# Antibody contacts on a Spirosoma DUF4296 protein

The target is a DUF4296 domain-containing protein from Spirosoma. Its binding site is an almost entirely helical surface, where tyrosines and small nonpolar patches lie among charged side chains. The binder is an antibody Fv, with residues numbered sequentially along each chain rather than by an antibody scheme.

Target sequence: MLLSGWLVAACTAPENKPPEHLLTQDQMASILIDVHLAEAKISRINLHSTDSANIVYKHLEGAIFKKNGVDTATYRKSYIFYSSHPADMEAIYKRVTEELKKKVDAHSPKTS

Starting design: VH: EVQLVESGGGLVQPGGSLRLSCAASGYLFTVYPLNWVRQAPGKGLEWMGWIIPKFGDTIYADSVKGRFTFSLDTSKSTAYLQMNSLRAEDTAVYYCARLGPFGGFDYWGQGTLVTVSS VL: DIQMTQSPSSLSASVGDRVTITCKASQNINKFLAWYQQKPGKAPKALIYSASKLQSGVPYRFSGSGSGTDFTLTISSLQPEDFATYYCQQYNSPPLTFGQGTKVEIK

The predicted pose of the binder on its target:
Amino acid sequence: MLLSGWLVAACTAPENKPPEHLLTQDQMASILIDVHLAEAKISRINLHSTDSANIVYKHLEGAIFKKNGVDTATYRKSYIFYSSHPADMEAIYKRVTEELKKKVDAHSPKTS
Amino acid sequence: EVQLVESGGGLVQPGGSLRLSCAASGYLFTVYPLNWVRQAPGKGLEWMGWIIPKFGDTIYADSVKGRFTFSLDTSKSTAYLQMNSLRAEDTAVYYCARLGPFGGFDYWGQGTLVTVSS
Amino acid sequence: DIQMTQSPSSLSASVGDRVTITCKASQNINKFLAWYQQKPGKAPKALIYSASKLQSGVPYRFSGSGSGTDFTLTISSLQPEDFATYYCQQYNSPPLTFGQGTKVEIK
């Protein structure tokens, strides 16, 4: 039994182990809400090329990360983890969908 | 509207190489994992792996690991499948498909046929 | 890896019949199962996600049920356009494996 050697041989980490600084579902939802709002903004602007849309999105993305207080590496590790964990991603996107609907409803004329 | 369009299929000799393209439009390419799926003539669907377009991280199925490589050109909203050391058993229609927010592949391309034959 | 086994491999049915296709996972996949329809020469089309949630635009005669390891796709009253091959797929964990398919043919 090599109990003391496990730290050295742990080159094969458990496949479902969360990253050390995993964003919460609420933090992921907040970022993804802003990502989808940015997508909607870009789709309303009649940009002439995919390159122009990508440049605009990259600028908006920087503001999204700054607003939410996250760095790219933390978001990357969290996104990869949740992409393989559909229960968590479902919970995240239920929140995203609910919040996006509220924003659409809040800007719609009221009908009686 | 969401669209995925594969291209680059054709006839290739055993041991040859071929690069397929999957052009995405109508959605923000970087938000959803993009999957490659193949179907040999008269056979079922085989998942080959995915790539996360924002970061380039990949998972490969064992059947293609080492011979096939996924890559991206995010400026063109396009994914690529590089196939090397092709064999007769790689003959198939190759699809790209988007993993939806609630799971499952909600949008598929039309497929591109790769025939590996002498 | 999670193996997905469909039953039957093929069936013959008449328009108006109730058709049931089963899918069994080799381990618990919760509700993370999708169903696809594929007609000859066409790409697969999403029918159901999360075991029982109907994809937008899919007729209500299609329904899905199950959780854990045992899942069912039901077509309540088969229509001429429903003659196709049906695939289940688990997306609980990579590799995202498919069942071998069930061909539904006209009797």

All structures and binding effects described here are computed, and none has been measured. Each variant is built on the running best and compared with it, beginning with the starting design.

## CDR-H2 and the surrounding loops

Heavy-chain F55L/P101L, in CDR-H2 and CDR-H3, is predicted to bind far worse than the starting design. Before the swaps, heavy-chain F55 lies against target Y75, R76 and Y79, while heavy-chain P101 rests on target Y93. Leucine keeps both positions nonpolar but offers neither a flat aromatic face nor proline's backbone restraint. The variant cannot be placed reliably on the target, so its contacts are unknown, and this pairing does not separate the two effects.

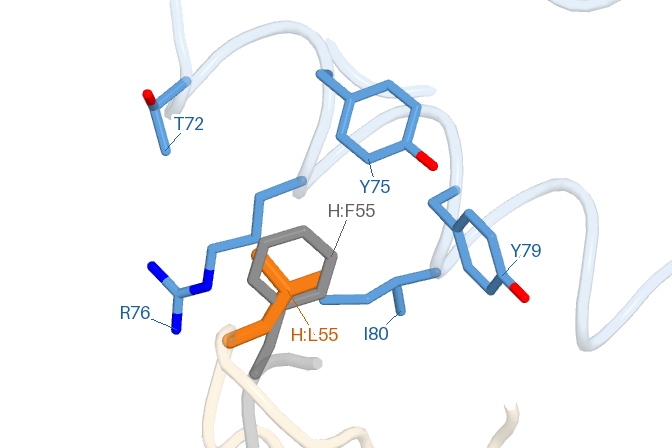
Heavy-chain F55L is shown with the old side chain in gray, the new one in orange, and target T72, Y75, R76, Y79 and I80 in blue. Each close-up shows one of several predicted models, with close polar atoms joined by dashes; the text counts only contacts that most of the models share.

Heavy-chain W50T, in CDR-H2, scores below the running best. The tryptophan covers target S83, whereas the much smaller threonine finds no lasting contact. The binder shifts: heavy-chain L28 and V31 gain packing, but heavy-chain I52 leaves target I80, and backbone hydrogen bonds to target E39 and N54 disappear. The broad indole ring probably helps set how the antibody sits.

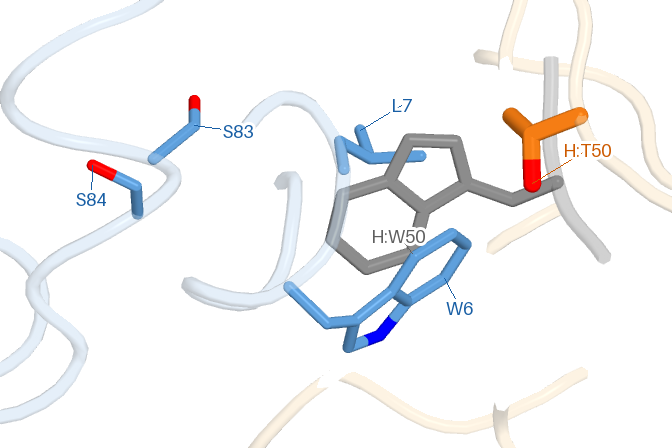
Heavy-chain W50T is shown with target W6, L7, S83 and S84.

With heavy-chain L28M/F55L, predicted binding is much weaker. In CDR-H1, heavy-chain L28 originally packs against target E39 and Y57 and makes a backbone hydrogen bond to that glutamate. Methionine is similarly nonpolar but more flexible, and no dependable pose emerges to show what it does. The recurrence of heavy-chain F55L casts suspicion on that swap without isolating it.

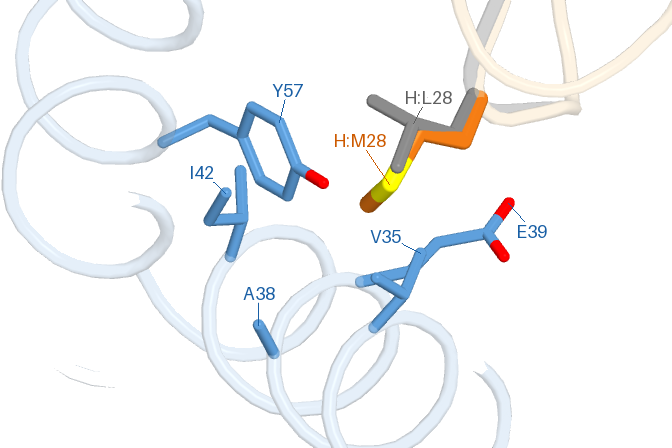
Heavy-chain L28M, laid onto the earlier design's pose, appears with target V35, A38, E39, I42 and Y57.

Heavy-chain Y32R with light-chain F32Y, one swap in each chain's first CDR, is inferior by the score. The heavy-chain tyrosine only grazes target H36 and Y79, and the arginine is equally peripheral to target Y79 and Y93. On the light chain, either ring sits against target P86 and A87. These small contact changes do not explain the decline.

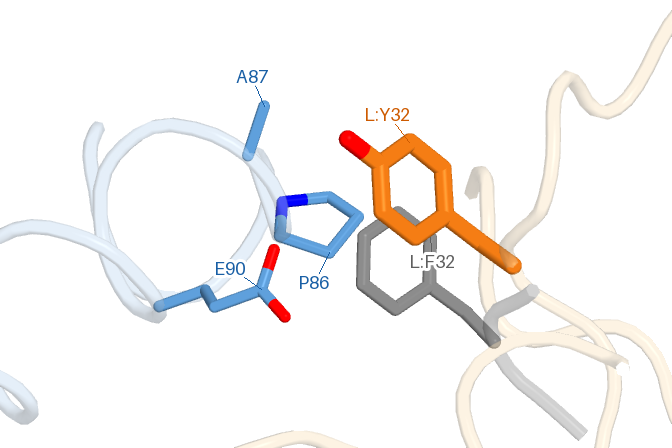
Light-chain F32Y is shown beside target P86, A87 and E90.

Heavy-chain F55M on its own scores far below the running best. Methionine keeps none of the ring's steady packing against target Y75, R76 and Y79, and the binder moves. CDR-H1 picks up contacts with target Y57 and E61, but heavy-chain V31 and I52 lose their hold on target Y79, and the salt bridge from heavy-chain K54 to target E61 breaks. This single swap suggests that nonpolar character is insufficient here and that the ring's shape matters.

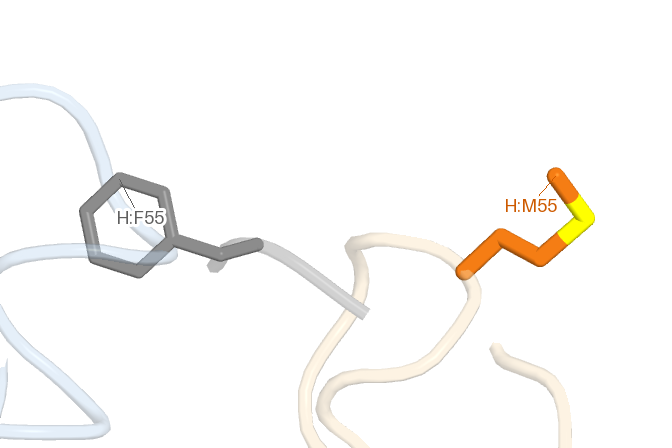
Heavy-chain F55M is shown with the old binder laid onto the new pose and no target residue near enough to draw.

## CDR-H3 and the charges of CDR-H2

In CDR-H3, heavy-chain F102V is predicted to bind worse. Phenylalanine stretches along target E90, Y93 and K94 on one face of a helix, while valine makes no persistent contact, presumably because it is too short. New contacts form through heavy-chain V31 and Y32, but backbone hydrogen bonds to target E39 and N54 are lost.

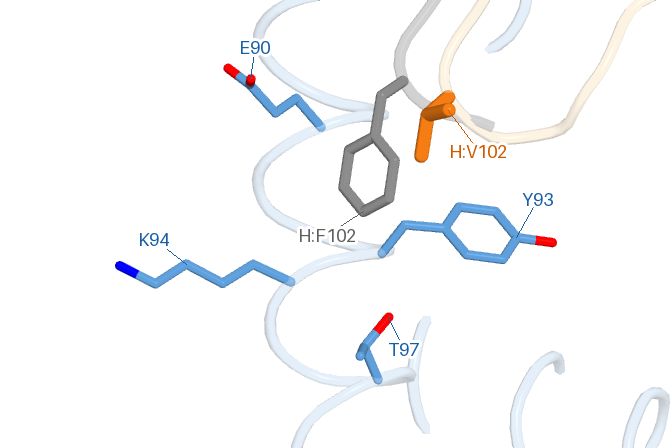
Heavy-chain F102V is shown with target E90, Y93, K94 and T97.

Pairing heavy-chain D57P in CDR-H2 with light-chain Y91F in CDR-L3 makes predicted binding far weaker. The aspartate forms a salt bridge with target R76 and leans on target I80, and the light-chain tyrosine packs against target P86. Proline removes the charge and constrains the backbone, while phenylalanine removes a hydroxyl. Losing the salt bridge is a plausible cause, but the variant has no trustworthy pose and neither swap is tested alone.

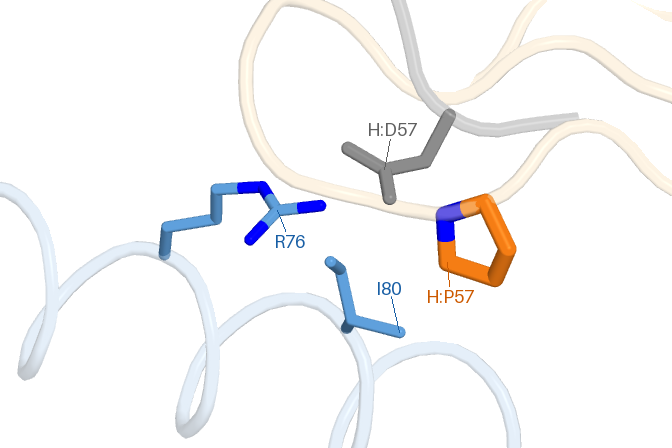
Heavy-chain D57P, laid onto the earlier design's pose, appears with target R76 and I80.

Heavy-chain K54R, in CDR-H2, scores above the starting design and becomes the running best. Arginine preserves the lysine's salt bridge to target E61 and also packs against that residue. Its longer reach and broad guanidinium group may suit the glutamate better. Elsewhere, a hydrogen bond to target N54 passes from heavy-chain S75 to S77 in the framework, and light-chain P94 meets target S84.

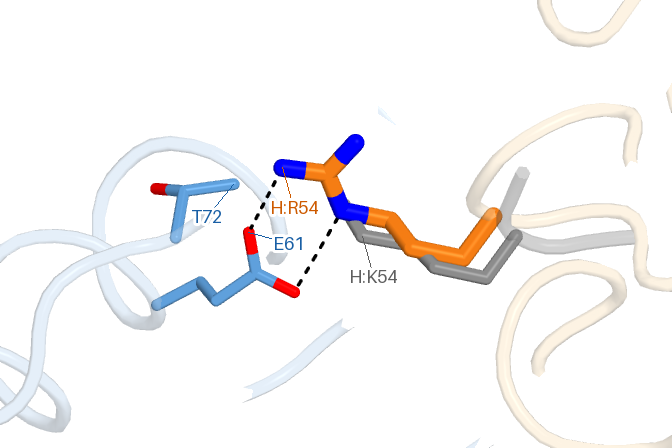
Heavy-chain K54R is shown with target E61 and T72.

## Aromatic positions across the interface

The adjacent CDR-H1 swaps heavy-chain Y32W/P33S are far inferior by the score to the new running best. Tryptophan retains the tyrosine's packing on target H36 and extends it to target E39. Serine gives up the proline's faint contact with target Y79 and S83, and light-chain P94 separates from target S84. The contacts hardly account for so large a drop, though extra bulk or a loosened backbone could disturb the loop.

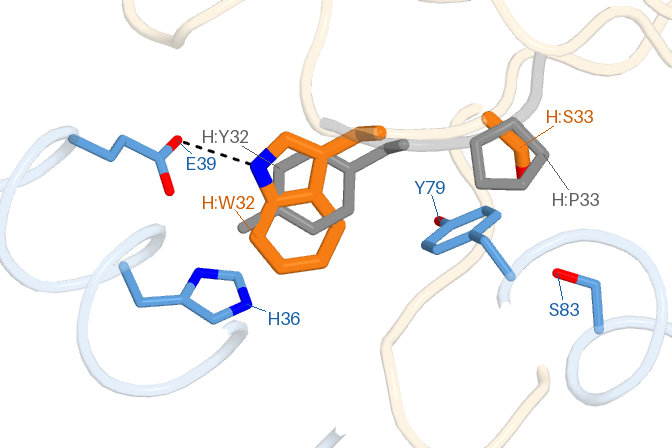
Heavy-chain Y32W/P33S is shown with target H36, E39, Y79 and S83.

Heavy-chain W50H/F55T is predicted to bind much worse. In the running best, heavy-chain W50 rests on target S83, and heavy-chain F55 on target Y75 and R76. Both CDR-H2 replacements are smaller and more polar, and the modelled complex is too uncertain to assign new contacts. The result agrees with the earlier single swaps, which suggest that each position benefits from its large aromatic side chain.

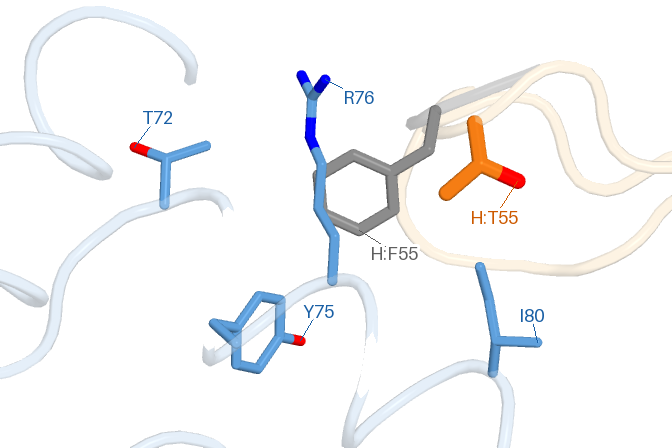
Heavy-chain F55T is shown among target T72, Y75, R76 and I80.

A variant carrying heavy-chain F102I and light-chain F32Q scores far below the running best. Heavy-chain F102 here packs against target Y93 and T97, whereas isoleucine merely brushes the tyrosine. The light-chain glutamine keeps contact with target P86, loses target A87 and hydrogen bonds to target E90. That glutamate also gains a hydrogen bond from light-chain S50 and a salt bridge from light-chain K53. These polar contacts apparently cannot replace the two rings, perhaps because they must compete with water.

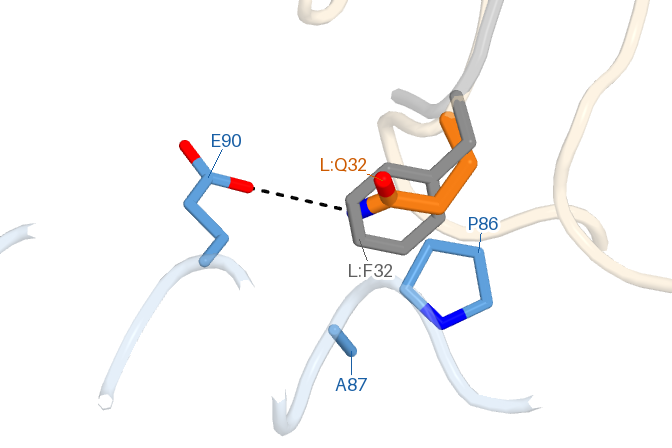
Light-chain F32Q is shown with target P86, A87 and E90.

Predicted binding is far weaker for heavy-chain Y32D/W50L. The swaps remove the rings that lie against target H36 and S83, respectively, and no reliable arrangement of the complex results. Aspartate might be repelled by nearby target E39, and leucine offers less surface than tryptophan, but either explanation remains an inference.

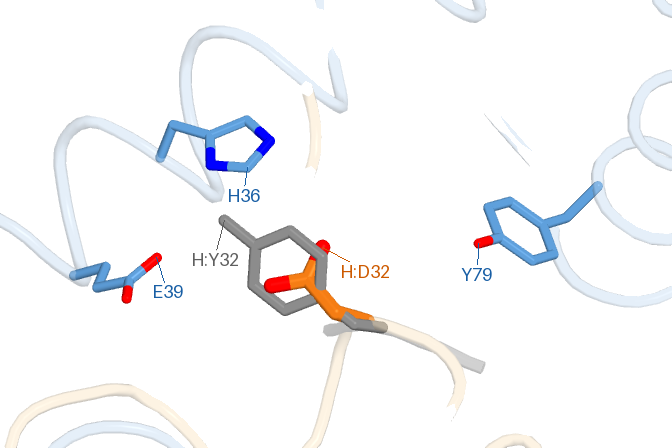
Heavy-chain Y32D is shown with target H36, E39 and Y79.

## CDR-H1 and its partner loops

Heavy-chain F29L/R54T, spanning CDR-H1 and CDR-H2, is greatly inferior by the score. Heavy-chain F29 hardly reaches target N54, while the leucine makes a backbone hydrogen bond to it. Threonine trades the arginine's salt bridge and packing at target E61 for a backbone hydrogen bond to target K58. Further contacts appear with target D51, Y57 and R76. The lost charge pair may outweigh these gains, although the phenylalanine could also be supporting CDR-H1 from within.

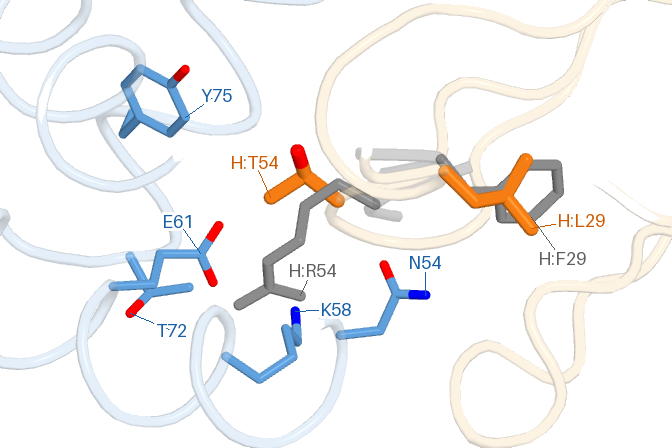
Heavy-chain F29L/R54T is shown with target N54, K58, E61, T72 and Y75.

Heavy-chain L28I with light-chain P94H is predicted to bind better, and both swaps join the running best. Isoleucine keeps the leucine's packing against target E39, I42 and Y57 and adds a backbone hydrogen bond to the glutamate. Nearby, heavy-chain V31 gains target Y57, and heavy-chain Y32 both packs against and hydrogen bonds to target E39. In CDR-L3, histidine touches target S84 more lightly than proline does, while heavy-chain I52 loses target I80. A closer fit of CDR-H1 is a reasonable reading, but neither swap can be credited separately.

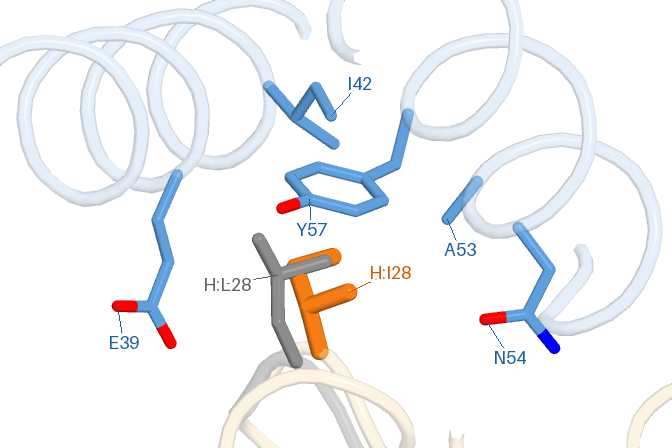
Heavy-chain L28I is shown with target E39, I42, A53, N54 and Y57.

Heavy-chain P33I/P101N, replacing prolines in CDR-H1 and CDR-H3, is superior by the score and is carried forward. Each new residue keeps its predecessor's partner: isoleucine lies on target Y79 and asparagine on target Y93. Heavy-chain F102 gains packing against target K94, while backbone hydrogen bonds to target E39 and Y79 disappear, as does a contact between heavy-chain F55 and target T72. The contacts offer no clear reason for the gain. Releasing one or both proline restraints may let the loops settle more comfortably.

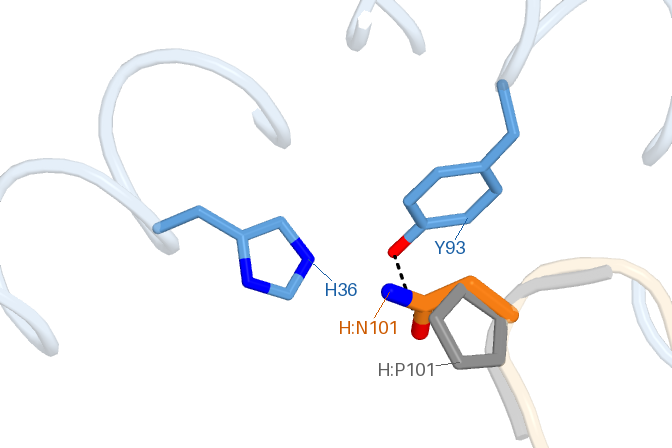
Heavy-chain P101N is shown with target H36 and Y93.

## The whole interface

The overall best design carries heavy-chain L28I/P33I/K54R/P101N and light-chain P94H. It is predicted to bind far better than the starting design, and its interface is modelled with confidence.

Final design: VH: EVQLVESGGGLVQPGGSLRLSCAASGYIFTVYILNWVRQAPGKGLEWMGWIIPRFGDTIYADSVKGRFTFSLDTSKSTAYLQMNSLRAEDTAVYYCARLGNFGGFDYWGQGTLVTVSS VL: DIQMTQSPSSLSASVGDRVTITCKASQNINKFLAWYQQKPGKAPKALIYSASKLQSGVPYRFSGSGSGTDFTLTISSLQPEDFATYYCQQYNSHPLTFGQGTKVEIK

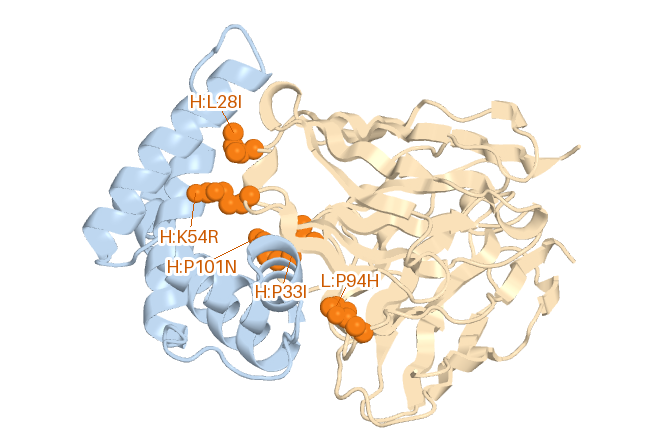
The final complex is shown with the target in pale blue, the binder in pale orange and the side chains that differ from the start as orange spheres.

## What this target wants from a binder

In CDR-H2, the predictions favor large rings alongside complementary charges. Heavy-chain F55 lies against target Y75 and R76, and every variant replacing it scores far lower. Heavy-chain W50 covers target S83. Arginine at heavy-chain position 54 is preferred over lysine opposite target E61, even with target K58 close by. Heavy-chain D57 pairs with target R76, though the case for keeping it rests on a double swap.

In CDR-H1, the favored design places branched nonpolar residues on the target's tyrosines, with heavy-chain I28 and V31 on target Y57 and heavy-chain I33 on target Y79. Heavy-chain Y32 offers packing to target H36 and a hydrogen bond to target E39. Variants with arginine, tryptophan or aspartate there all score lower, each alongside another swap.

Across the rest of the site, the predictions favor an aromatic heavy-chain F102 along target E90, Y93, K94 and T97, with light-chain F32 and Y91 retained around target P86. Polar contacts complete the modelled interface, from light-chain H94 to target E15 and from heavy-chain T74 and S77 to target N54.

The predictions argue against shrinking the contacting rings or giving up the salt bridges, even when new contacts appear elsewhere. The computed gains come from conservative swaps and proline replacements that leave those features intact. Removing proline is no general remedy, however: heavy-chain P33S and P101L each occur in a variant predicted to bind far worse.